User: My target is aspartate racemase from Bacillaceae: MKTVGIVGGIGPEATVDYYQSIIYKFQEKIGSKEDLPELFINSINMYKLFNLLTNGETQEVINYLTNAVQKLESVGADFVVMCGNTPHIVFEQIQQKVQVPMISIVEETYLKAQDLRLRKIGLIGTKFTMENDFFYKTIYF

My starting design is an 88-residue minibinder: SNYDHVDVTIIQFPDEDGEDYNFIYFNDGNSFDTEFELYYEDEDGDIVKLESDSVDDALEQIKEWLKENEGIDLSDDYKVLDLDGKEL

Co-folded model of the target and the binder:
């Protein structure tokens, strides 16, 4: 069984929801509530991350998130997911610096939209999130 | 609201005679920015950008835009789906 590593804390409520969703989907798949998935959560400081982003300190953002992923890699996570949409701005730069496979929630959204055959598609988010071309280019191209 | 606590949801307006309209909401915790943007690709491939103070206001603006520019009258009702298409 593969063990997920989660970069969480971006924000904390979304991390709790993601954790609960993983458990629910695991138990639904196996048909039992008497088993739990094993996983790691590295909960980082959302306000530190957003201060770096707001100040345009992109390399420090990459360094901060890469370190968070490397900790999960070092404890034996088989793959890593970042909770929160904003960190995906630097997803490729982080993936290049770690050996553990990372899963992009933005790319998963694109693939799921195709699986659902959604056609009349709009995108919504905060100005901070949406003003990076990564989300727009990933979904529309 | 159902879409405020998960990272990505689909806000789907049903269309009785055609295709549903789907607005993918990327929730970022909403702690630092009170401004929202909506992007929509129209039938000609051109991108419409709308700015608003909330997800609900963005949805009202695109409903008005669709009525005025494409003749589409979206329902006041919508579903909130996860990425597997399951209603939340």
């Amino acid at each position: 069984m593969k063990t997920v590593g989660i970069v969480g804390g971006i924000g904390p409520e979304a991390t709790v929801d993601y954790y609960q969703s993983i458990i629910y989907k695991f138990q639904e798949k196996i048909g039992s509530k008497e088993d739990l998935p094993e996983l790691f959560i590295n909960s980082i400081n959302m306000y530190k991350l957003f201060n770096l982003l707001t100040n345009g300190e992109t390399q420090e953002v990459i360094n901060y998130l890469t370190n968070a992923v490397q900790k999960l890699e070092s404890v034996g996570a088989d793959f890593v997911v970042m909770c929160g949409n904003t960190p995906h701005i630097v997803f490729e730069q982080i993936q290049q610096k770690v050996q553990v496979p990372m899963i992009s929630i933005v790319e998963e959204t694109y693939l799921k939209a195709q699986d659902l055959r959604l056609r009349k598609i709009g995108l919504i988010g905060t100005k901070f999130t949406m003003e990076n071309d990564f989300f727009y280019k990933t979904i529309y191209f | 609201s159902n879409y405020d606590h998960v990272d990505v949801t689909i806000i789907q307006f049903p269309d009785e005679d055609g295709e549903d309209y789907n607005f993918i909401y990327f929730n970022d915790g909403n702690s630092f920015d009170t401004e929202f943007e909506l992007y929509y690709e129209d039938e000609d491939g051109d991108i419409v950008k709308l700015e608003s103070d909330s997800v609900d206001d963005a949805l009202e603006q695109i409903k008005e835009w669709l009525k005025e520019n494409e003749g589409i009258d979206l329902s006041d009702d919508y579903k909130v789906l996860d990425l597997d298409g399951k209603e939340l």

How does it sit on the target?

Expert: All structures and mutation effects here are computed rather than measured. The binder's second and third strands form backbone hydrogen bonds along the target's Lys120 to Gly125. Binder Phe23, Tyr25, Leu38, Val55 and Leu59 gather around target Ile124, while the binder's loops add hydrogen bonds and salt bridges.

User: Call the best design at each point the parent. Should I expect mutating binder asparagine 30 to tyrosine to boost binding?

Expert: No, expect essentially no change, so the parent stays. This loop residue goes from grazing target Thr126 to resting against Met46, but the new contact brings no evident benefit.

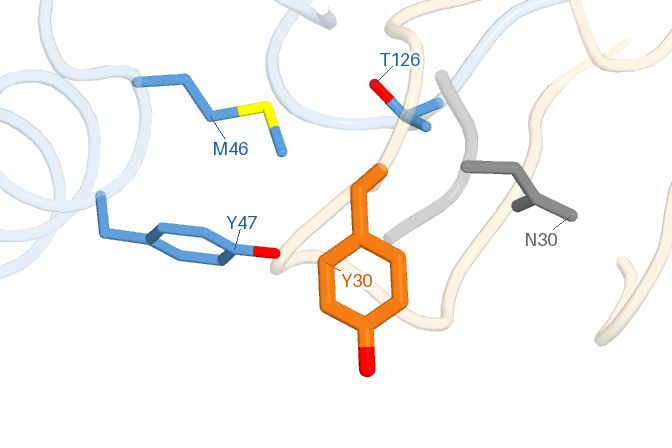
Asparagine 30 (gray) to tyrosine (orange), with target Met46, Tyr47 and Thr126 in blue. Here and below, any dashes link polar atoms that lie close in one sampled model; only those that persist from model to model count as bonds in the text.

User: Predict how glutamate 19 to tyrosine plus isoleucine 47 to valine affects complex formation.

Expert: It is predicted to be about unaffected, and neither is kept. Loop residue 19 loses its salt bridge to target Arg119 but lies against both Arg119 and Lys120, perhaps an even trade. On the fourth strand, valine preserves isoleucine's contact with target Tyr136.

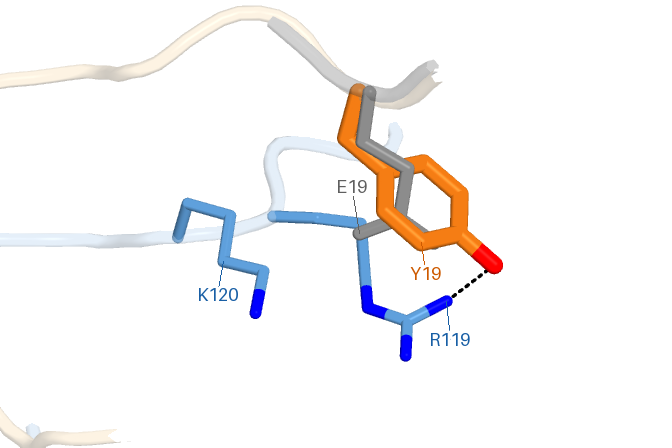
Glutamate 19 to tyrosine, beside target Arg119 and Lys120.

User: How does phenylalanine 26 to valine fare against the parent?

Expert: It is predicted to fare worse. Valine keeps the second strand's backbone bond to target Ile124 and still touches Asn85 and Phe135, but no longer reaches Thr109 or Ile139. It probably underfills the space the ring occupies.

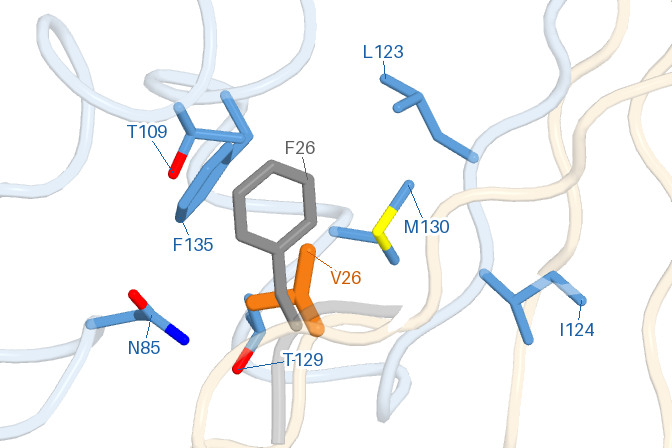
Phenylalanine 26 to valine, among target Asn85, Thr109, Ile124 and Phe135.

User: Should glutamate 41 to isoleucine be considered a downgrade?

Expert: No, a lateral move is predicted, and the parent stays. This third-strand residue gives up target Tyr140 and only brushes Ile121, suggesting that the glutamate's contact matters little.

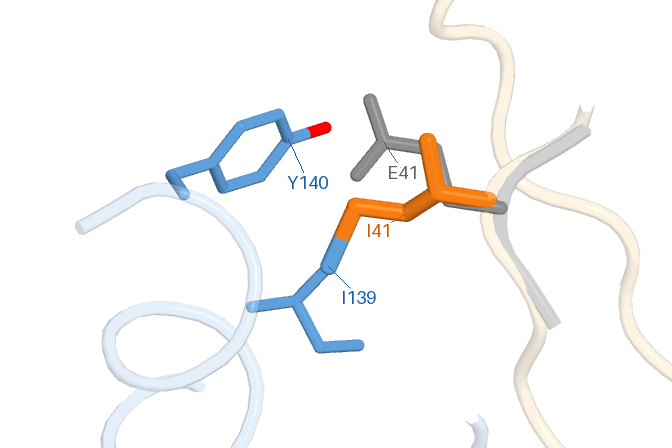
Glutamate 41 to isoleucine, near target Ile139 and Tyr140.

User: What would you anticipate from asparagine 22 to glutamine?

Expert: A large decline in predicted binding. Asn22, on the second strand, touches target Leu118 and pairs its backbone with Lys120 and Gly122. An extra methylene may not fit there, though the mutant cannot be placed reliably enough to tell.

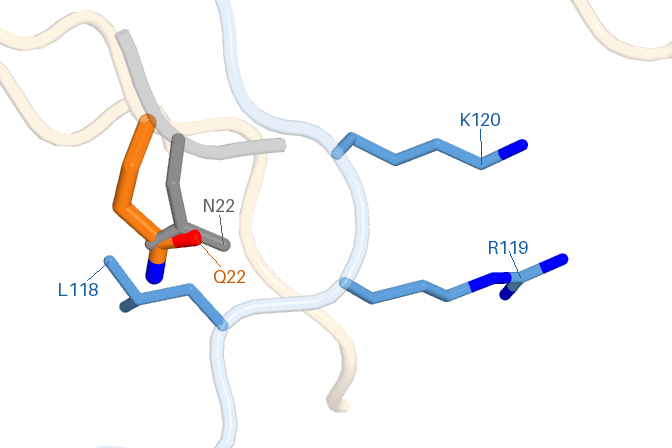
Asparagine 22 to glutamine, with target Leu118, Arg119 and Lys120.

User: Should I expect a boost from glutamate 41 to aspartate with leucine 83 to glutamate?

Expert: No, expect a steep decline, with no dependable bound structure. In the parent, Glu41 meets target Tyr140, and the loop's Leu83 lies against target Thr109 and Lys112. Putting a charge in place of that leucine may be costly, but the two effects cannot be separated.

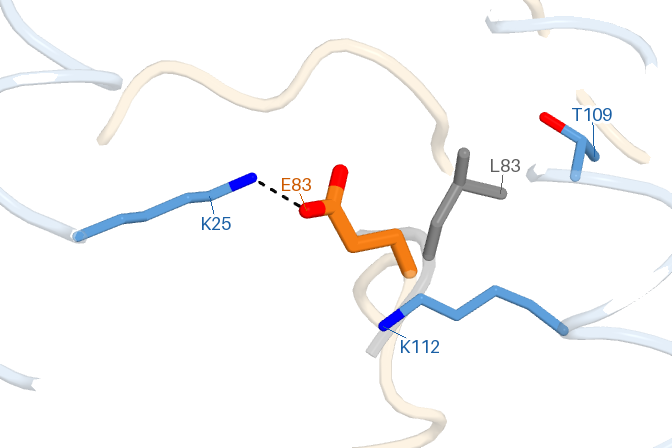
Leucine 83 to glutamate, near target Lys25, Thr109 and Lys112.

User: Predict the effect of phenylalanine 32 to tyrosine plus leucine 38 to glycine.

Expert: Complex formation is predicted to be disfavoured. Loop residue 32 keeps target Phe50 and adds Tyr47, while third-strand residue 38 nearly loses target Ile124. Glycine plausibly leaves a cavity and loosens the strand, although either mutation could contribute.

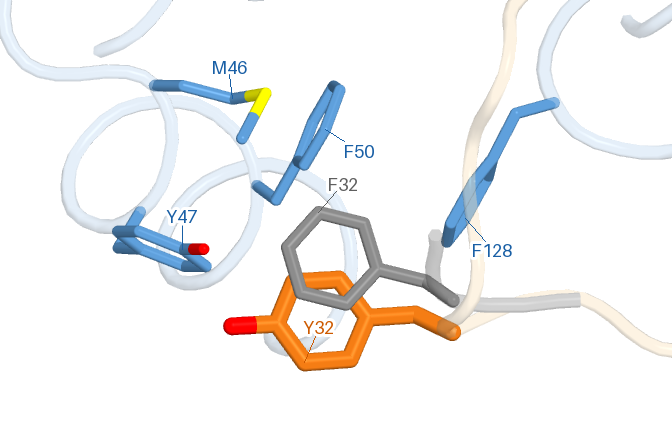
Phenylalanine 32 to tyrosine, with target Tyr47, Phe50 and Phe128.

User: How does glutamate 37 to valine compare with the parent?

Expert: It fares better in the prediction and becomes the parent. Glu37, on the third strand, touches target Lys127, Met130 and the like-charged Glu131. Valine retains the Lys127 contact and the backbone bond to target Gly125. It probably helps by removing repulsion, and its branched side chain suits a strand.

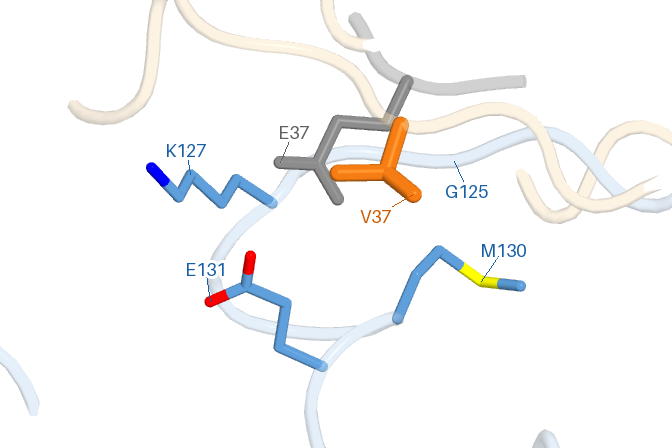
Glutamate 37 to valine, with target Gly125, Lys127, Met130 and Glu131.

User: Is phenylalanine 32 to alanine with tyrosine 39 to arginine a downgrade?

Expert: Yes, a large one is predicted, and the binder shifts. Residue 32 loses target Phe50, Thr54 and Phe128. Third-strand residue 39 keeps target Leu123 and Tyr136 but loses Met130 and Tyr140. Reduced aromatic packing is a likely cause, though neither mutation is isolated.

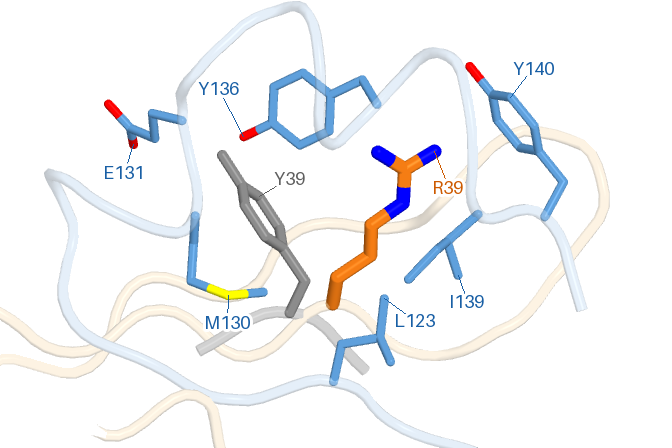
Tyrosine 39 to arginine, among target Leu123, Met130, Tyr136 and Tyr140.

User: What would you anticipate from histidine 5 to methionine plus isoleucine 24 to threonine?

Expert: A sharp predicted decline, with no trustworthy placement. The parent's loop residue His5 touches target Glu13 and hydrogen-bonds to Asp17, while second-strand Ile24 nestles against target Thr109, Ile121 and Leu123. Losing that bond or bringing a hydroxyl into a largely nonpolar site could each hurt.

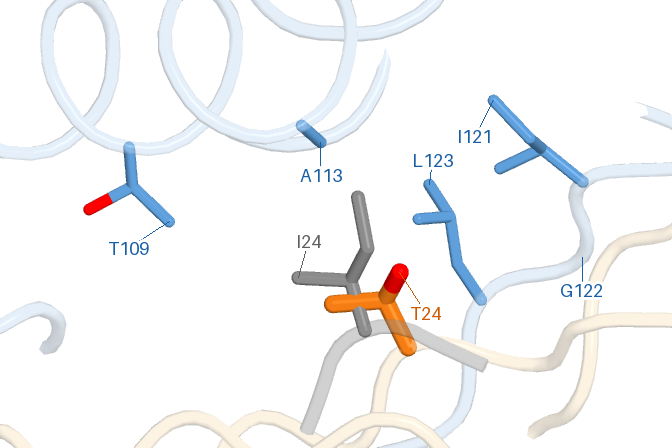
Isoleucine 24 to threonine, with target Thr109, Ile121 and Leu123.

User: Should I expect phenylalanine 23 to arginine to boost binding?

Expert: No, expect a large drop. Phe23, on the second strand, covers target Gly122 and Ile124. The mutant's position is uncertain, but a charge probably suits this hydrophobic cluster poorly.

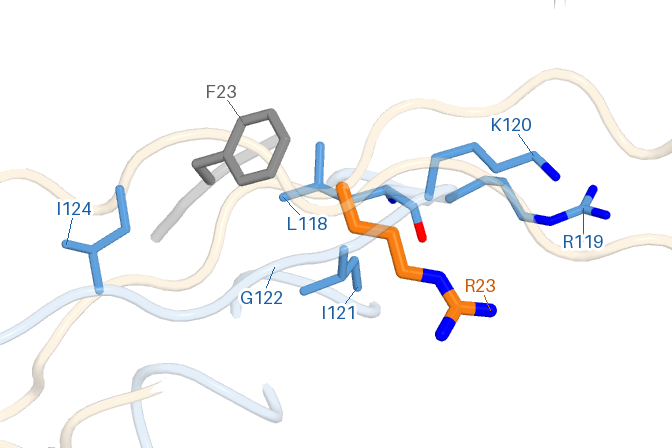
Phenylalanine 23 to arginine, laid onto the parent's pose beside target Gly122 and Ile124.

User: Predict the effect of aspartate 28 to glycine.

Expert: Complex formation is predicted to be disfavoured. From its loop, Asp28 hydrogen-bonds to target Thr86, Thr126 and Thr129, whereas glycine merely skims Phe50 and Thr129. The carboxylate seems well matched to those hydroxyls.

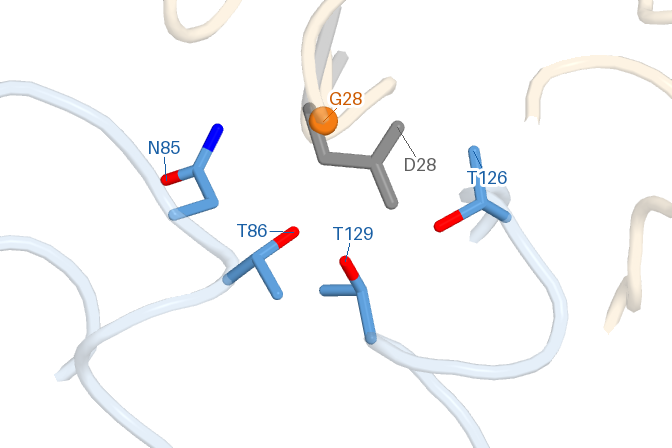
Aspartate 28 to glycine, near target Thr86, Thr126 and Thr129.

User: How does glycine 29 to tyrosine with tyrosine 39 to phenylalanine fare?

Expert: It is predicted to fare better, and both carry forward. Loop residue 29, previously without a stable contact, reaches target Ile10, Gly11, Ala14 and Phe50. Residue 39 loses its hydrogen bond to target Met130's backbone, but its ring stays against Met130 and Tyr136 and also meets Tyr140. Added packing may explain the gain, though neither mutation alone can be credited.

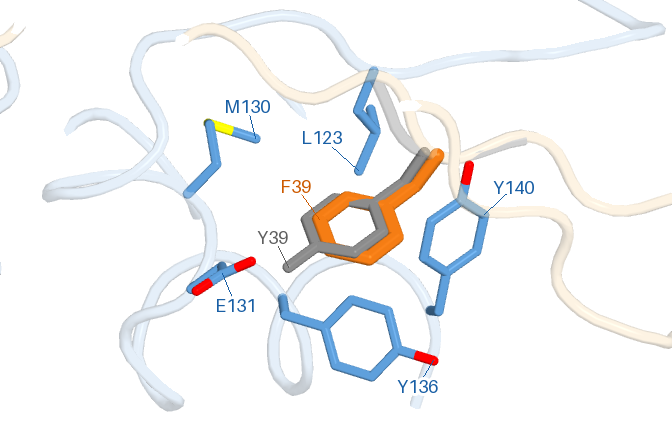
Tyrosine 39 to phenylalanine, among target Met130, Tyr136 and Tyr140.

User: Would aspartate 7 to leucine plus glutamate 41 to leucine be a downgrade?

Expert: No, it is a predicted upgrade and becomes the parent. Loop residue 7 exchanges contacts with target Tyr18 and Ile105, and a hydrogen bond to Gly84, for packing against Ala14, Cys83 and Gly84. Its backbone bond to target Asn85 persists. Residue 41 largely withdraws from target Tyr140. A nonpolar fit at position 7 is a plausible reason, but it is not tested alone.

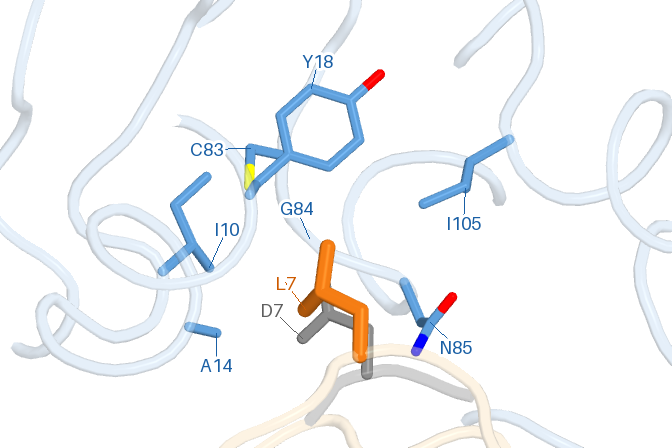
Aspartate 7 to leucine, with target Ala14, Tyr18, Cys83, Gly84 and Asn85.

User: What would you anticipate from tyrosine 3 to phenylalanine?

Expert: A decline in predicted binding. Neither ring makes a lasting target contact from this loop, so local contacts do not explain it. Among small changes elsewhere, binder Asp33 loses target Phe128.

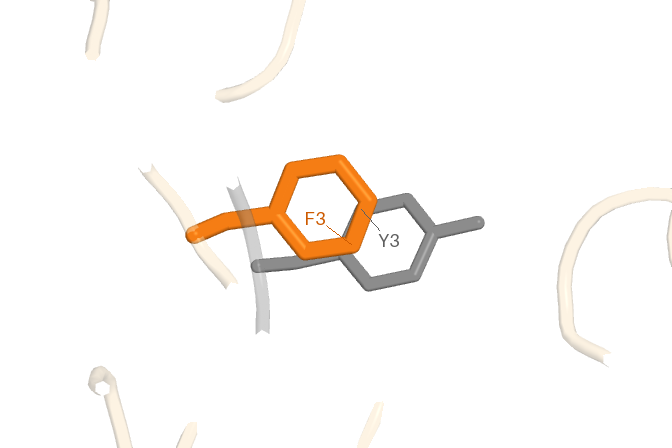
Tyrosine 3 to phenylalanine, with no target residue close enough to draw.

User: Should I expect a boost from tyrosine 21 to glutamate?

Expert: No, expect a large decline, without a reliable bound arrangement. Tyr21, on the second strand, rests against target Lys120. Glutamate offers an opposite charge, but that apparently cannot replace the ring's packing or its support of the strand.

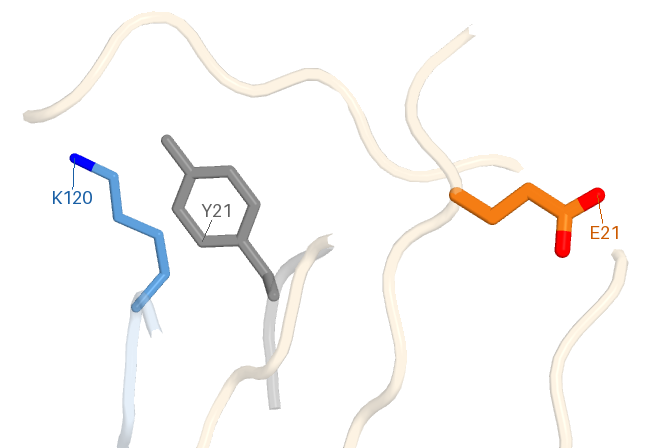
Tyrosine 21 to glutamate, laid onto the parent's pose beside target Lys120.

User: Predict the effect of glycine 85 to phenylalanine.

Expert: Complex formation is predicted to be disfavoured. Glycine only grazes target Leu116, while the ring engages Lys112, Ala113, Leu116 and Leu118. However, binder Ile10 loses target Leu118, and binder Glu19 and Asn22 lose contacts with target Arg119. The ring may crowd its neighbours, or this loop may need glycine's flexibility.

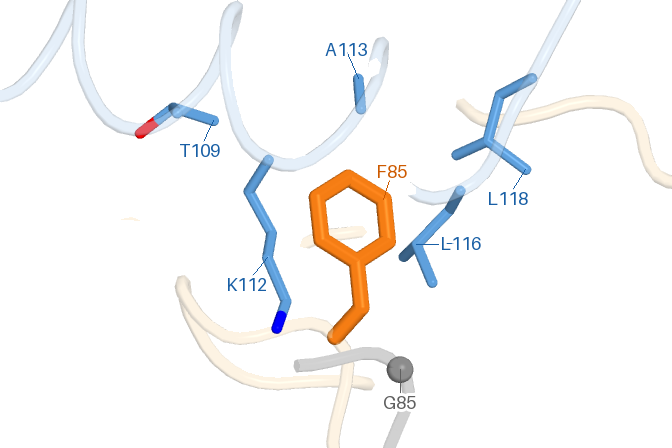
Glycine 85 to phenylalanine, with target Lys112, Ala113, Leu116 and Leu118.

User: Which design is best overall?

Expert: The mutant carrying Leu7, Tyr29, Val37, Phe39 and Leu41, which is predicted to bind far better than the starting design, with a confidently modelled interface.

Its sequence is: SNYDHVLVTIIQFPDEDGEDYNFIYFNDYNSFDTEFVLFYLDEDGDIVKLESDSVDDALEQIKEWLKENEGIDLSDDYKVLDLDGKEL

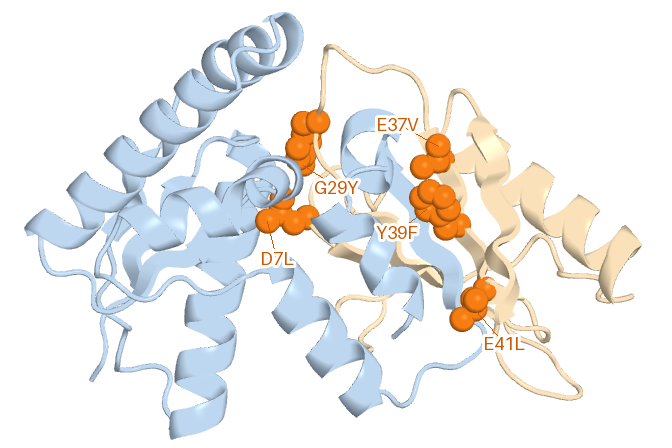
The final complex, with the target pale blue, the binder pale orange and the side chains that differ from the start as orange spheres.

User: What does this target want from a binder?

Expert: The predictions favour strands that pair with the target's Lys120 to Gly125, backed by hydrophobic side chains around its Ile124. On the binder, single mutations support aromatic rings at 21, 23 and 26, a compact asparagine at 22, aspartate at 28 facing the target's threonines, and uncharged valine at 37, where glutamate sits close to target Glu131.

Paired mutations suggest, less firmly, aliphatic side chains at binder positions 7, 24, 38 and 83, and rings at 29, 32 and 39. Positions 19, 30, 41 and 47 appear more tolerant.

The predictions argue against shrinking the hydrophobic anchors or swapping them for charged residues, and against phenylalanine in place of binder Tyr3 or Gly85. They favour added packing where it leaves the existing interface largely intact, since extra contacts alone do not ensure better predicted binding.